Designing an antibody Fv against a DUF2187 domain-containing protein

The target, a DUF2187 domain-containing protein from Secundilactobacillus: MQKFQQGELVRYESAEELQGPVIGKVIQVLQSNVVIEVLNFYFKDRQRVSELNFVITACPTELKSLRVINYGN

The starting binder: VH: EVQLVESGAEVVKPGASVKMSCKASGYTFTSYIMHWIKQTPGQGLEWIGAIDIGDGSTSYTQKFKVKATLTSDKSSSTAYMQLSSLTSEDSAVYFCARDNFDKGGALEYWGQGTSVTVSS VL: DIVMTQSPASLTVSLGQRATISCRASKSISSSSSFLVHWYQQRPGQPPKLLIYLVSNLASGVPARFNGSGSGTDFTLNIHPVEEEDAATYYCQHHFLSIITFGSGTKLEIK

Predicted structure:
Amino acid sequence: MQKFQQGELVRYESAEELQGPVIGKVIQVLQSNVVIEVLNFYFKDRQRVSELNFVITACPTELKSLRVINYGN
Amino acid sequence: EVQLVESGAEVVKPGASVKMSCKASGYTFTSYIMHWIKQTPGQGLEWIGAIDIGDGSTSYTQKFKVKATLTSDKSSSTAYMQLSSLTSEDSAVYFCARDNFDKGGALEYWGQGTSVTVSS
Amino acid sequence: DIVMTQSPASLTVSLGQRATISCRASKSISSSSSFLVHWYQQRPGQPPKLLIYLVSNLASGVPARFNGSGSGTDFTLNIHPVEEEDAATYYCQHHFLSIITFGSGTKLEIK
């Protein structure tokens, strides 16, 4: 299992929730889930991402680290 | 090697339409989003919109929603942009560019540009 | 709607010196000031070329004399030492919530 840390950029995919990928920033690591802020998303997912208020609570298996920390905070 | 080769320069009259092309090679055409960018001489770059080659769906900035139409032909690995109702403000160089989602949507590969001149 | 403001609009730098180009986002729409910021180089007569992605990462083949930094709404491209081939226009670009916005551009001349 890949460990995640706050501030880390991740790729999120869930075919059951969205049509395409999300780039997110990890804002909280929970015991069994990771909370990410949506920074970019597949444009057809705009309505669904808006319904989620641009925050996704993901299982670690739905995430892949981009190995990049966003210096914008 | 990834290449994007755009169609040649166009000189057209006001009120006409033009359709330019962007032929892709060196990657799986249907797996990526193609972007189109306008550059007016002496001014900056302006994002027009994008097309998902896989299913043909499009997104445009509000400014270009009526002006531009993005299409593609999967069998020829070619993306197209049509500009309608041309005015002198549409005189510019137009680029196609392929993004890389994992690099934050950076526009990693660019065509050489298609020059459009609208003159009476 | 985010506007990316670059400064200066143009600058002239002596060979071997440092060039500093700034890019500022007009504001953050989200509670986070995280932005997907990229830099492009456009030499005369050529298309733009990706120079730096995600604030500070060099694109393939870009020499180490290019350096990107920034946080919040303020981002900087540094070129040191400046070489003749660096004469070009430089654009920052923001990608946030599926919207792409380019900076106004900075023309670098070498003297």
């Amino acid at each position: 299992m890949q460990k995640f840390q706050q501030g880390e950029l991740v790729r999120y995919e869930s075919a059951e929730e969205l049509q395409g990928p999300v780039i997110g920033k990890v804002i909280q690591v929970l015991q069994s889930n990771v909370v990410i802020e949506v920074l970019n998303f597949y444009f057809k997912d705009r309505q669904r991402v808006s319904e989620l208020n641009f925050v996704i609570t993901a299982c670690p298996t739905e995430l892949k680290s981009l190995r990049v920390i966003n210096y914008g905070n | 090697e990834v290449q994007l080769v755009e169609s040649g320069a166009e000189v057209v009259k006001p009120g006409a339409s033009v359709k330019m092309s962007c032929k892709a090679s060196g990657y799986t055409f249907t797996s990526y989003i193609m972007h189109w960018i306008k550059q007016t001489p002496g001014q900056g770059l302006e994002w027009i919109g994008a097309i998902d080659i896989g299913d043909g769906s499009t997104s445009y900035t509000q400014k270009f929603k009526v002006k531009a139409t993005l299409t593609s032909d999967k069998s020829s690995s070619t993306a197209y942009m049509q500009l309608s109702s041309l005015t002198s403000e549409d005189s510019a160089v137009y680029f196609c560019a392929r993004d890389n989602f994992d690099k934050g949507g950076a526009l990693e590969y660019w065509g050489q540009g298609t020059s459009v001149t609208v003159s009476s | 709607d985010i506007v990316m403001t670059q400064s200066p609009a143009s600058l002239t730098v002596s060979l071997g010196q440092r060039a500093t180009i700034s890019c500022r986002a007009s504001k953050s729409i989200s509670s986070s000031s995280s932005f997907l910021v990229h830099w492009y180089q456009q030499r005369p007569g050529q298309p733009p070329k990706l120079l730096i992605y995600l604030v500070s990462n060099l694109a393939s083949g870009v020499p180490a004399r290019f350096n990107g930094s920034g946080s919040g709404t303020d981002f900087t491209l540094n070129i040191h030492p400046v070489e003749e081939e660096d004469a070009a226009t430089y654009y920052c670009q923001h990608h946030f919530l599926s919207i792409i916005t380019f900076g106004s551009g900075t023309k670098l001349e070498i003297k």

Binder residues carry H: for the heavy chain or L: for the light, and unprefixed residues are the target's. Numbering runs sequentially along each chain.

The site centres on a target strand bearing L39 and N40, followed by the aromatic run F41, Y42 and F43. The heavy chain covers these rings and reaches I23 and R11, while the light chain lies across L39 and N40 and extends to L9 and V68. All structures and binding changes here are computed predictions, unconfirmed by experiment. Each mutant is built on the template, the best design so far, and compared with it.

Q: Could H:S57->T with H:E108->D give the binder a tighter hold?

A: No, the predicted hold stays similar, and the template stands. In CDR-H2, threonine keeps serine's contact with F43 but loses K44. Neither acid at H:108 in CDR-H3 touches the target steadily.

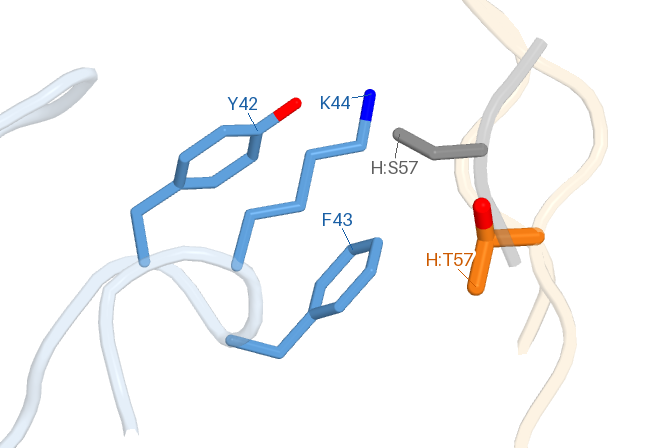
H:S57->T, with the old side chain gray, the new one orange, and target residues Y42, F43 and K44 blue. Dashes in these pictures mark polar contacts in a single prediction; the text follows the consensus of the predictions, so the two can differ.

Q: What consequence do H:I33->V and L:S30->A have for binding?

A: Essentially none is predicted, and neither is kept. The shorter valine in CDR-H1 no longer reaches Y42 and F43, suggesting that this contact is dispensable. Alanine in CDR-L1 gives up only a glancing touch on E37.

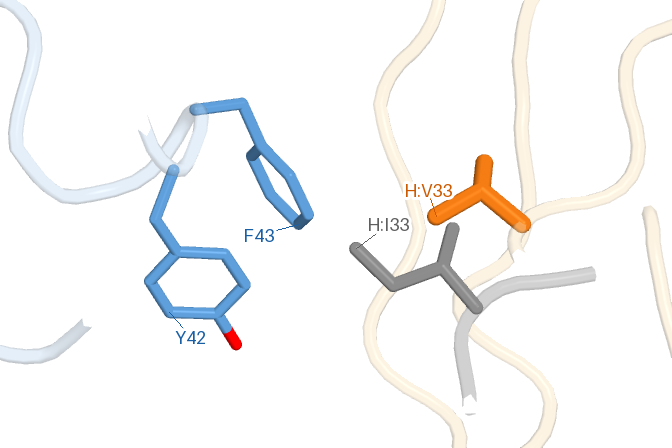
H:I33->V beside Y42 and F43.

Q: Do H:I33->L and H:F101->N raise, lower or preserve binding?

A: They lower predicted binding and are dropped. In the template, the CDR-H3 ring of H:F101 rests against P21, V22, I23, N40 and F41. Small, polar asparagine probably suits this largely hydrophobic patch poorly, but the mutant cannot be placed reliably, and the leucine replacing isoleucine beside Y42 and F43 may contribute.

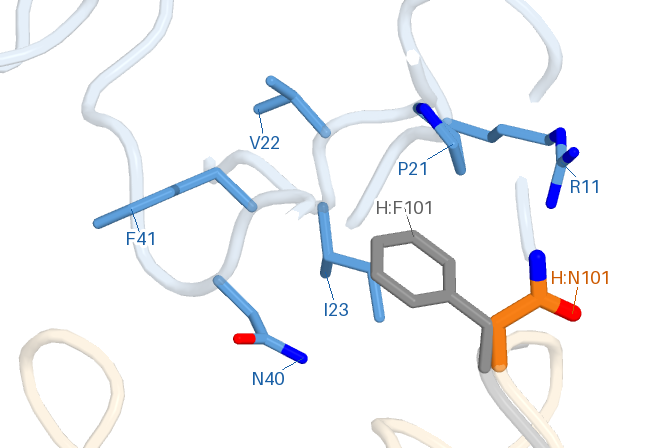
H:F101->N laid onto the template's pose, with P21, V22, I23, N40 and F41.

Q: Is the mutant with H:D52->F and H:G104->W an upgrade or a downgrade?

A: A large predicted downgrade, so the template stays. H:D52 in CDR-H2 hydrogen-bonds to Y42 and touches F43, while H:G104 in CDR-H3 grazes N40. Phenylalanine cannot make that bond, and two bulky rings may crowd the interface, though there is no dependable pose to confirm it.

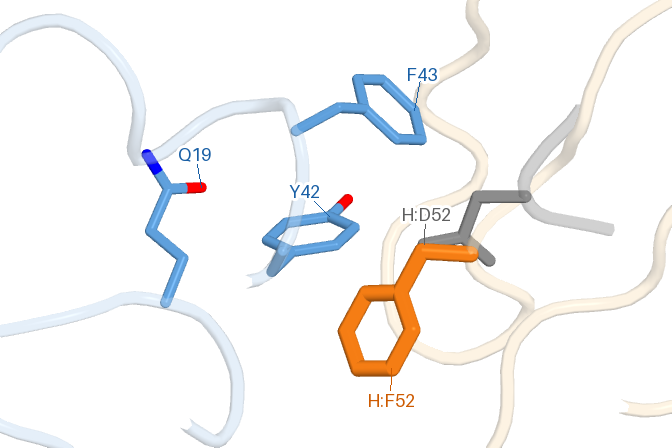
H:D52->F with Q19, Y42 and F43.

Q: In your opinion, do H:S57->G and H:D102->L push affinity up or down?

A: Far down, by prediction, and both are discarded. Leucine cannot keep the salt bridge from H:D102 in CDR-H3 to R11, and glycine removes the side chain beside F43 and K44. The lost charge is a plausible cause, but the mutant's contacts are uncertain.

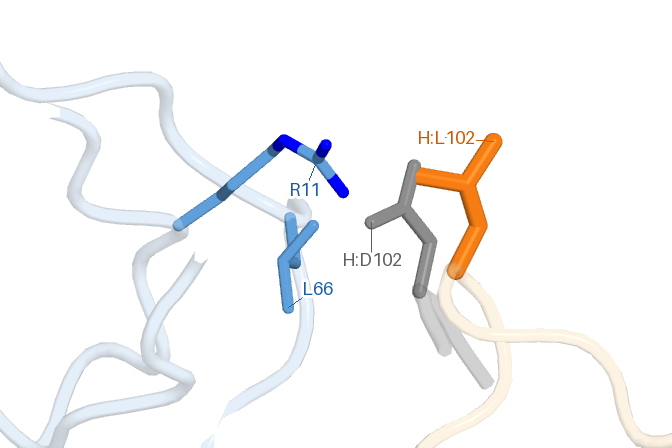
H:D102->L laid onto the template's pose, with R11 and L66.

Q: If the binder carried L:L36->F and L:S56->A, would binding get stronger?

A: Yes, it is predicted to strengthen, and both enter the template. Phenylalanine in CDR-L1 keeps leucine's contacts with L39 and N40 and also reaches I23. Alanine in CDR-L2 meets Y71, where serine had no steady partner, and neighbouring L:N57 engages I69. Broader nonpolar contact may explain the gain, with either replacement contributing.

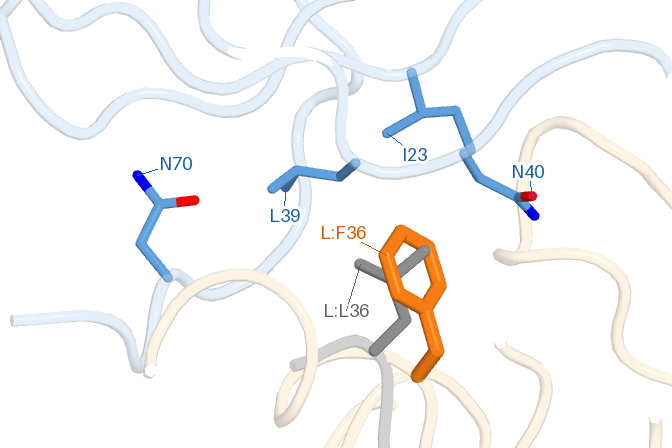
L:L36->F with I23, L39, N40 and N70.

Q: Could H:T58->G with H:F101->V tighten the hold?

A: No, the computed hold is far looser, and neither is kept. Valine is hydrophobic but probably too small to cover P21, V22, I23 and F41 as the ring does. H:T58 only brushes F43, although glycine could loosen CDR-H2. No trustworthy pose emerges to settle the matter.

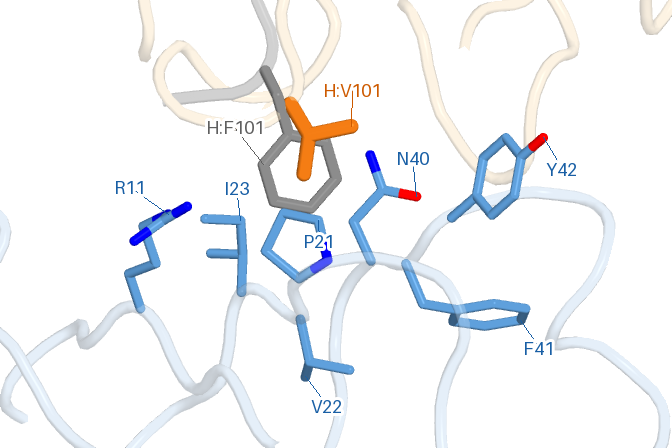
H:F101->V with P21, V22, I23 and F41.

Q: What do H:S57->T and L:L97->R do to binding?

A: Predicted binding becomes stronger, and both are carried forward. Arginine in CDR-L3 lies against F41 and F54 as leucine did, and adds hydrogen bonds to the backbone of V38 and L39. Its long stem and polar tip seem suited to that double task. Threonine again keeps F43 and loses K44. Its earlier neutral showing points toward arginine, though neither is tested alone.

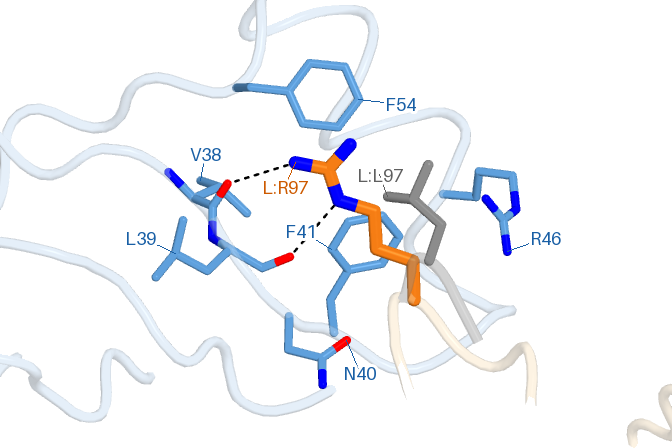
L:L97->R with V38, L39, F41 and F54.

Q: Is binding raised, lowered or preserved by L:F35->Y and L:Y53->D?

A: It is sharply lowered in the prediction, so the template stands. L:F35 in CDR-L1 touches L9, V68 and Y71, whereas tyrosine retains only L9. Aspartate at framework position L:53 loses a faint contact with V68, and L:N57 no longer rests on V68 and I69. Thinner coverage of this hydrophobic stretch may be the cost.

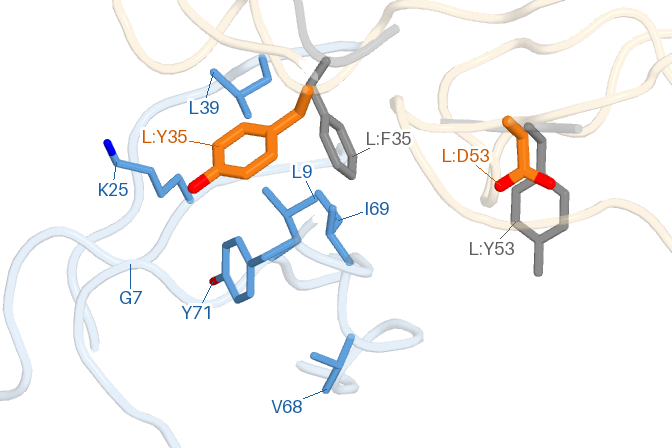
L:F35->Y and L:Y53->D with L9, V68, I69 and Y71.

Q: Do L:L54->N and L:A56->S make an upgrade or a downgrade?

A: A large computed downgrade, and both are dropped. In CDR-L2, asparagine trades leucine's nonpolar contact with V68 for one with N70, while the restored serine skims N73 instead of I69. H:F101 also loses Y42, so the damage may extend beyond this loop.

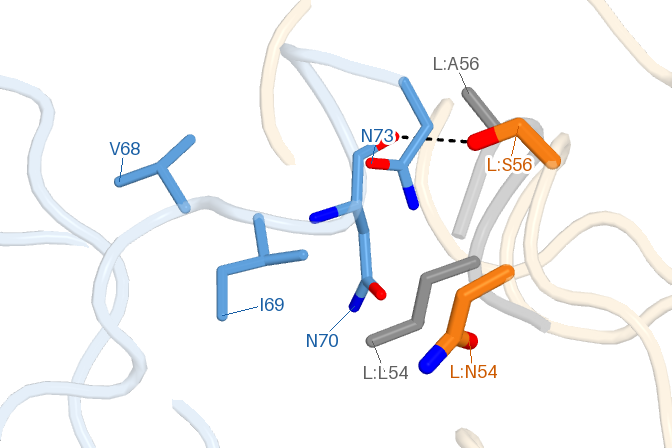
L:L54->N and L:A56->S with V68, I69, N70 and N73.

Q: Would you say H:D102->N and L:S31->V push affinity up or down?

A: Down, as modelled, leaving the template unchanged. Asparagine still touches R11 and L66, but a hydrogen bond replaces the salt bridge to R11. Since L:31 in CDR-L1 has no steady contact before or after, the missing charge is the likelier cause.

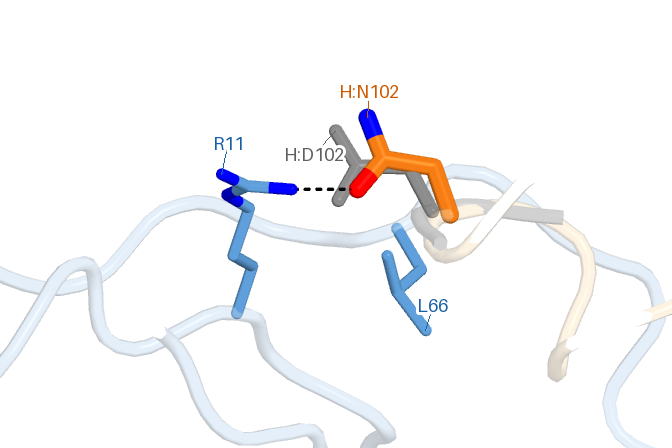
H:D102->N beside R11 and L66.

Q: If the binder carried L:S34->T and L:A56->L, would it bind more strongly?

A: No, binding is expected to weaken, and neither is kept. Threonine in CDR-L1 just grazes L9 and L39, where serine had no steady contact, and leucine brushes N70 instead of I69. Meanwhile L:F35 loses L9 and L:R97 loses a backbone hydrogen bond to N40. The added bulk may disturb other contacts while offering little itself.

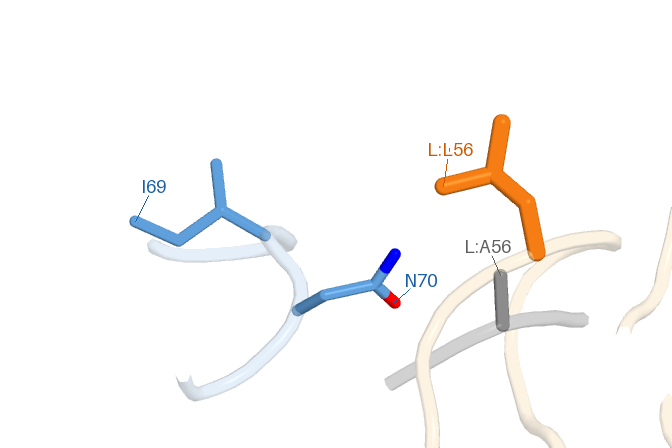
L:A56->L with I69 and N70.

Q: Could L:N57->W and L:I99->V give a tighter hold?

A: Yes, the predicted hold is tighter, and this becomes the template. In CDR-L2, asparagine touched V68 and I69 and bonded to the I69 backbone. Tryptophan instead lies against R67 and Y71, both good partners for a broad ring. H:D102 and L:Y53 also pick up N70. L:99 in CDR-L3 has no steady contact either way, though an indirect contribution remains possible.

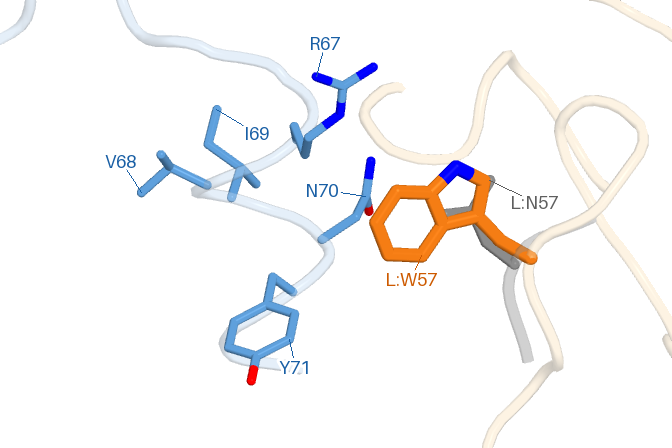
L:N57->W with the target stretch from R67 to Y71.

Q: What consequence do L:F36->N and L:R97->V have?

A: Modelled binding becomes much weaker, and both are discarded. Asparagine bonds to the L39 backbone but loses the ring's contacts with I23 and N40. Valine keeps F41 but forfeits F54 and arginine's hydrogen bonds. The binder shifts, perhaps because two anchors along the central strand shrink together.

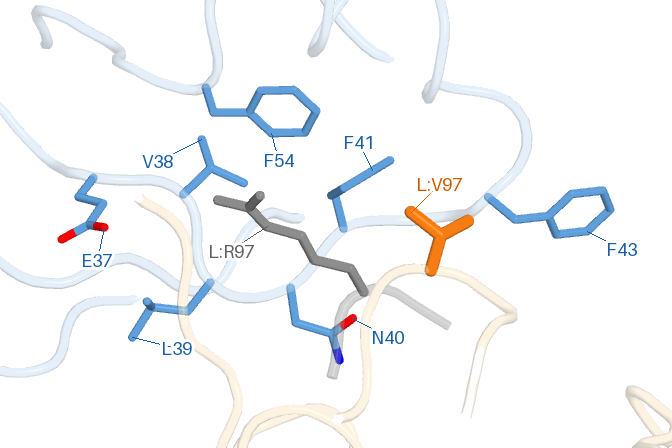
L:R97->V with V38, L39, N40, F41 and F54.

Q: Do L:S32->K and L:F35->D raise, lower or preserve binding?

A: They greatly lower predicted binding, so the template stays. L:S32 in CDR-L1 hydrogen-bonds to K25 and E37 and touches L39, whereas lysine finds no steady partner. Aspartate gains a salt bridge to K25 but gives up the ring's contact with L9. The new charge pair apparently cannot repay those losses.

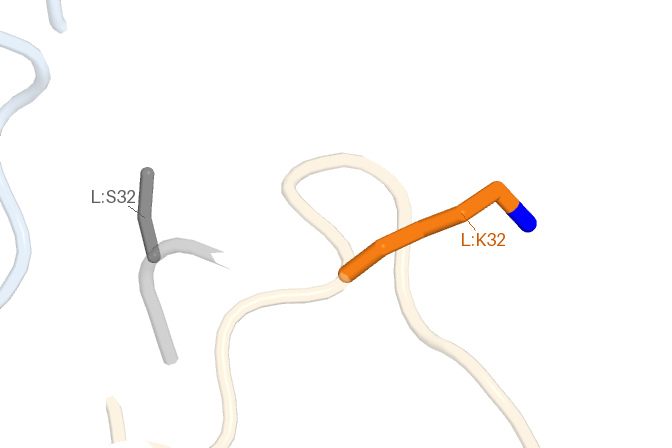
L:S32->K, with the template laid onto the mutant's pose.

Q: Is the mutant with H:D102->T and L:L54->R an upgrade or a downgrade?

A: A steep predicted downgrade, and neither is kept. Threonine loses the R11 salt bridge and the contacts with I69 and N70, merely brushing Q19. Arginine, replacing a leucine that skimmed L66 and N70, brings positive charge near R11. Exchanging attraction for repulsion may explain why the binder adopts a different pose.

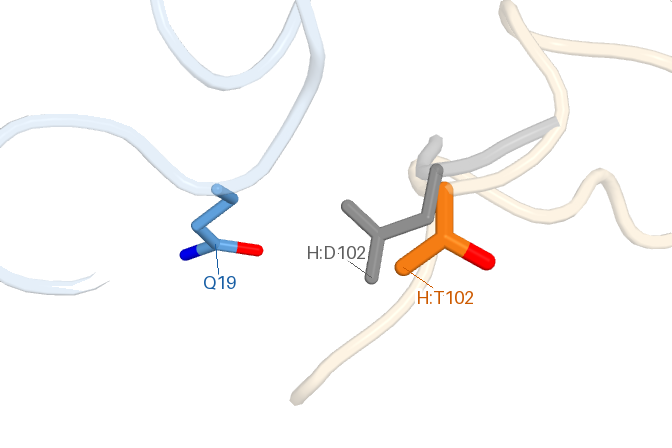
H:D102->T with Q19, the template laid onto the mutant's pose.

The best design carries H:S57->T, L:L36->F, L:S56->A, L:N57->W, L:L97->R and L:I99->V. It is predicted to bind far better than the start, with moderate confidence in its interface.

Its sequence: VH: EVQLVESGAEVVKPGASVKMSCKASGYTFTSYIMHWIKQTPGQGLEWIGAIDIGDGTTSYTQKFKVKATLTSDKSSSTAYMQLSSLTSEDSAVYFCARDNFDKGGALEYWGQGTSVTVSS VL: DIVMTQSPASLTVSLGQRATISCRASKSISSSSSFFVHWYQQRPGQPPKLLIYLVAWLASGVPARFNGSGSGTDFTLNIHPVEEEDAATYYCQHHFRSVITFGSGTKLEIK

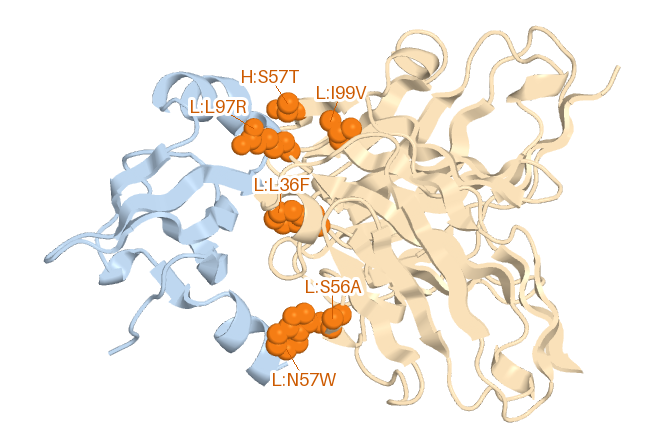
The final complex, with the target pale blue, the binder pale orange, and side chains that differ from the start as orange spheres.

What does this target want from a binder? Because replacements come in pairs, individual roles are inferred. The predictions favor aromatic rings at H:101 over P21, V22, I23 and F41, at L:36 over I23, L39 and N40, and at L:57 against R67 and Y71. They favor aspartate at H:102 facing R11, and arginine at L:97, which combines packing with hydrogen bonds to the target backbone. Around these, they support keeping serine at L:32, aspartate at H:52, phenylalanine at L:35 and leucine at L:54, while H:33 tolerates valine and H:57 threonine. They argue against shrinking the rings, putting polar groups on the hydrophobic patches, adding bulk at H:52, H:104, L:34 or L:56, and removing negative charge or adding positive charge near R11.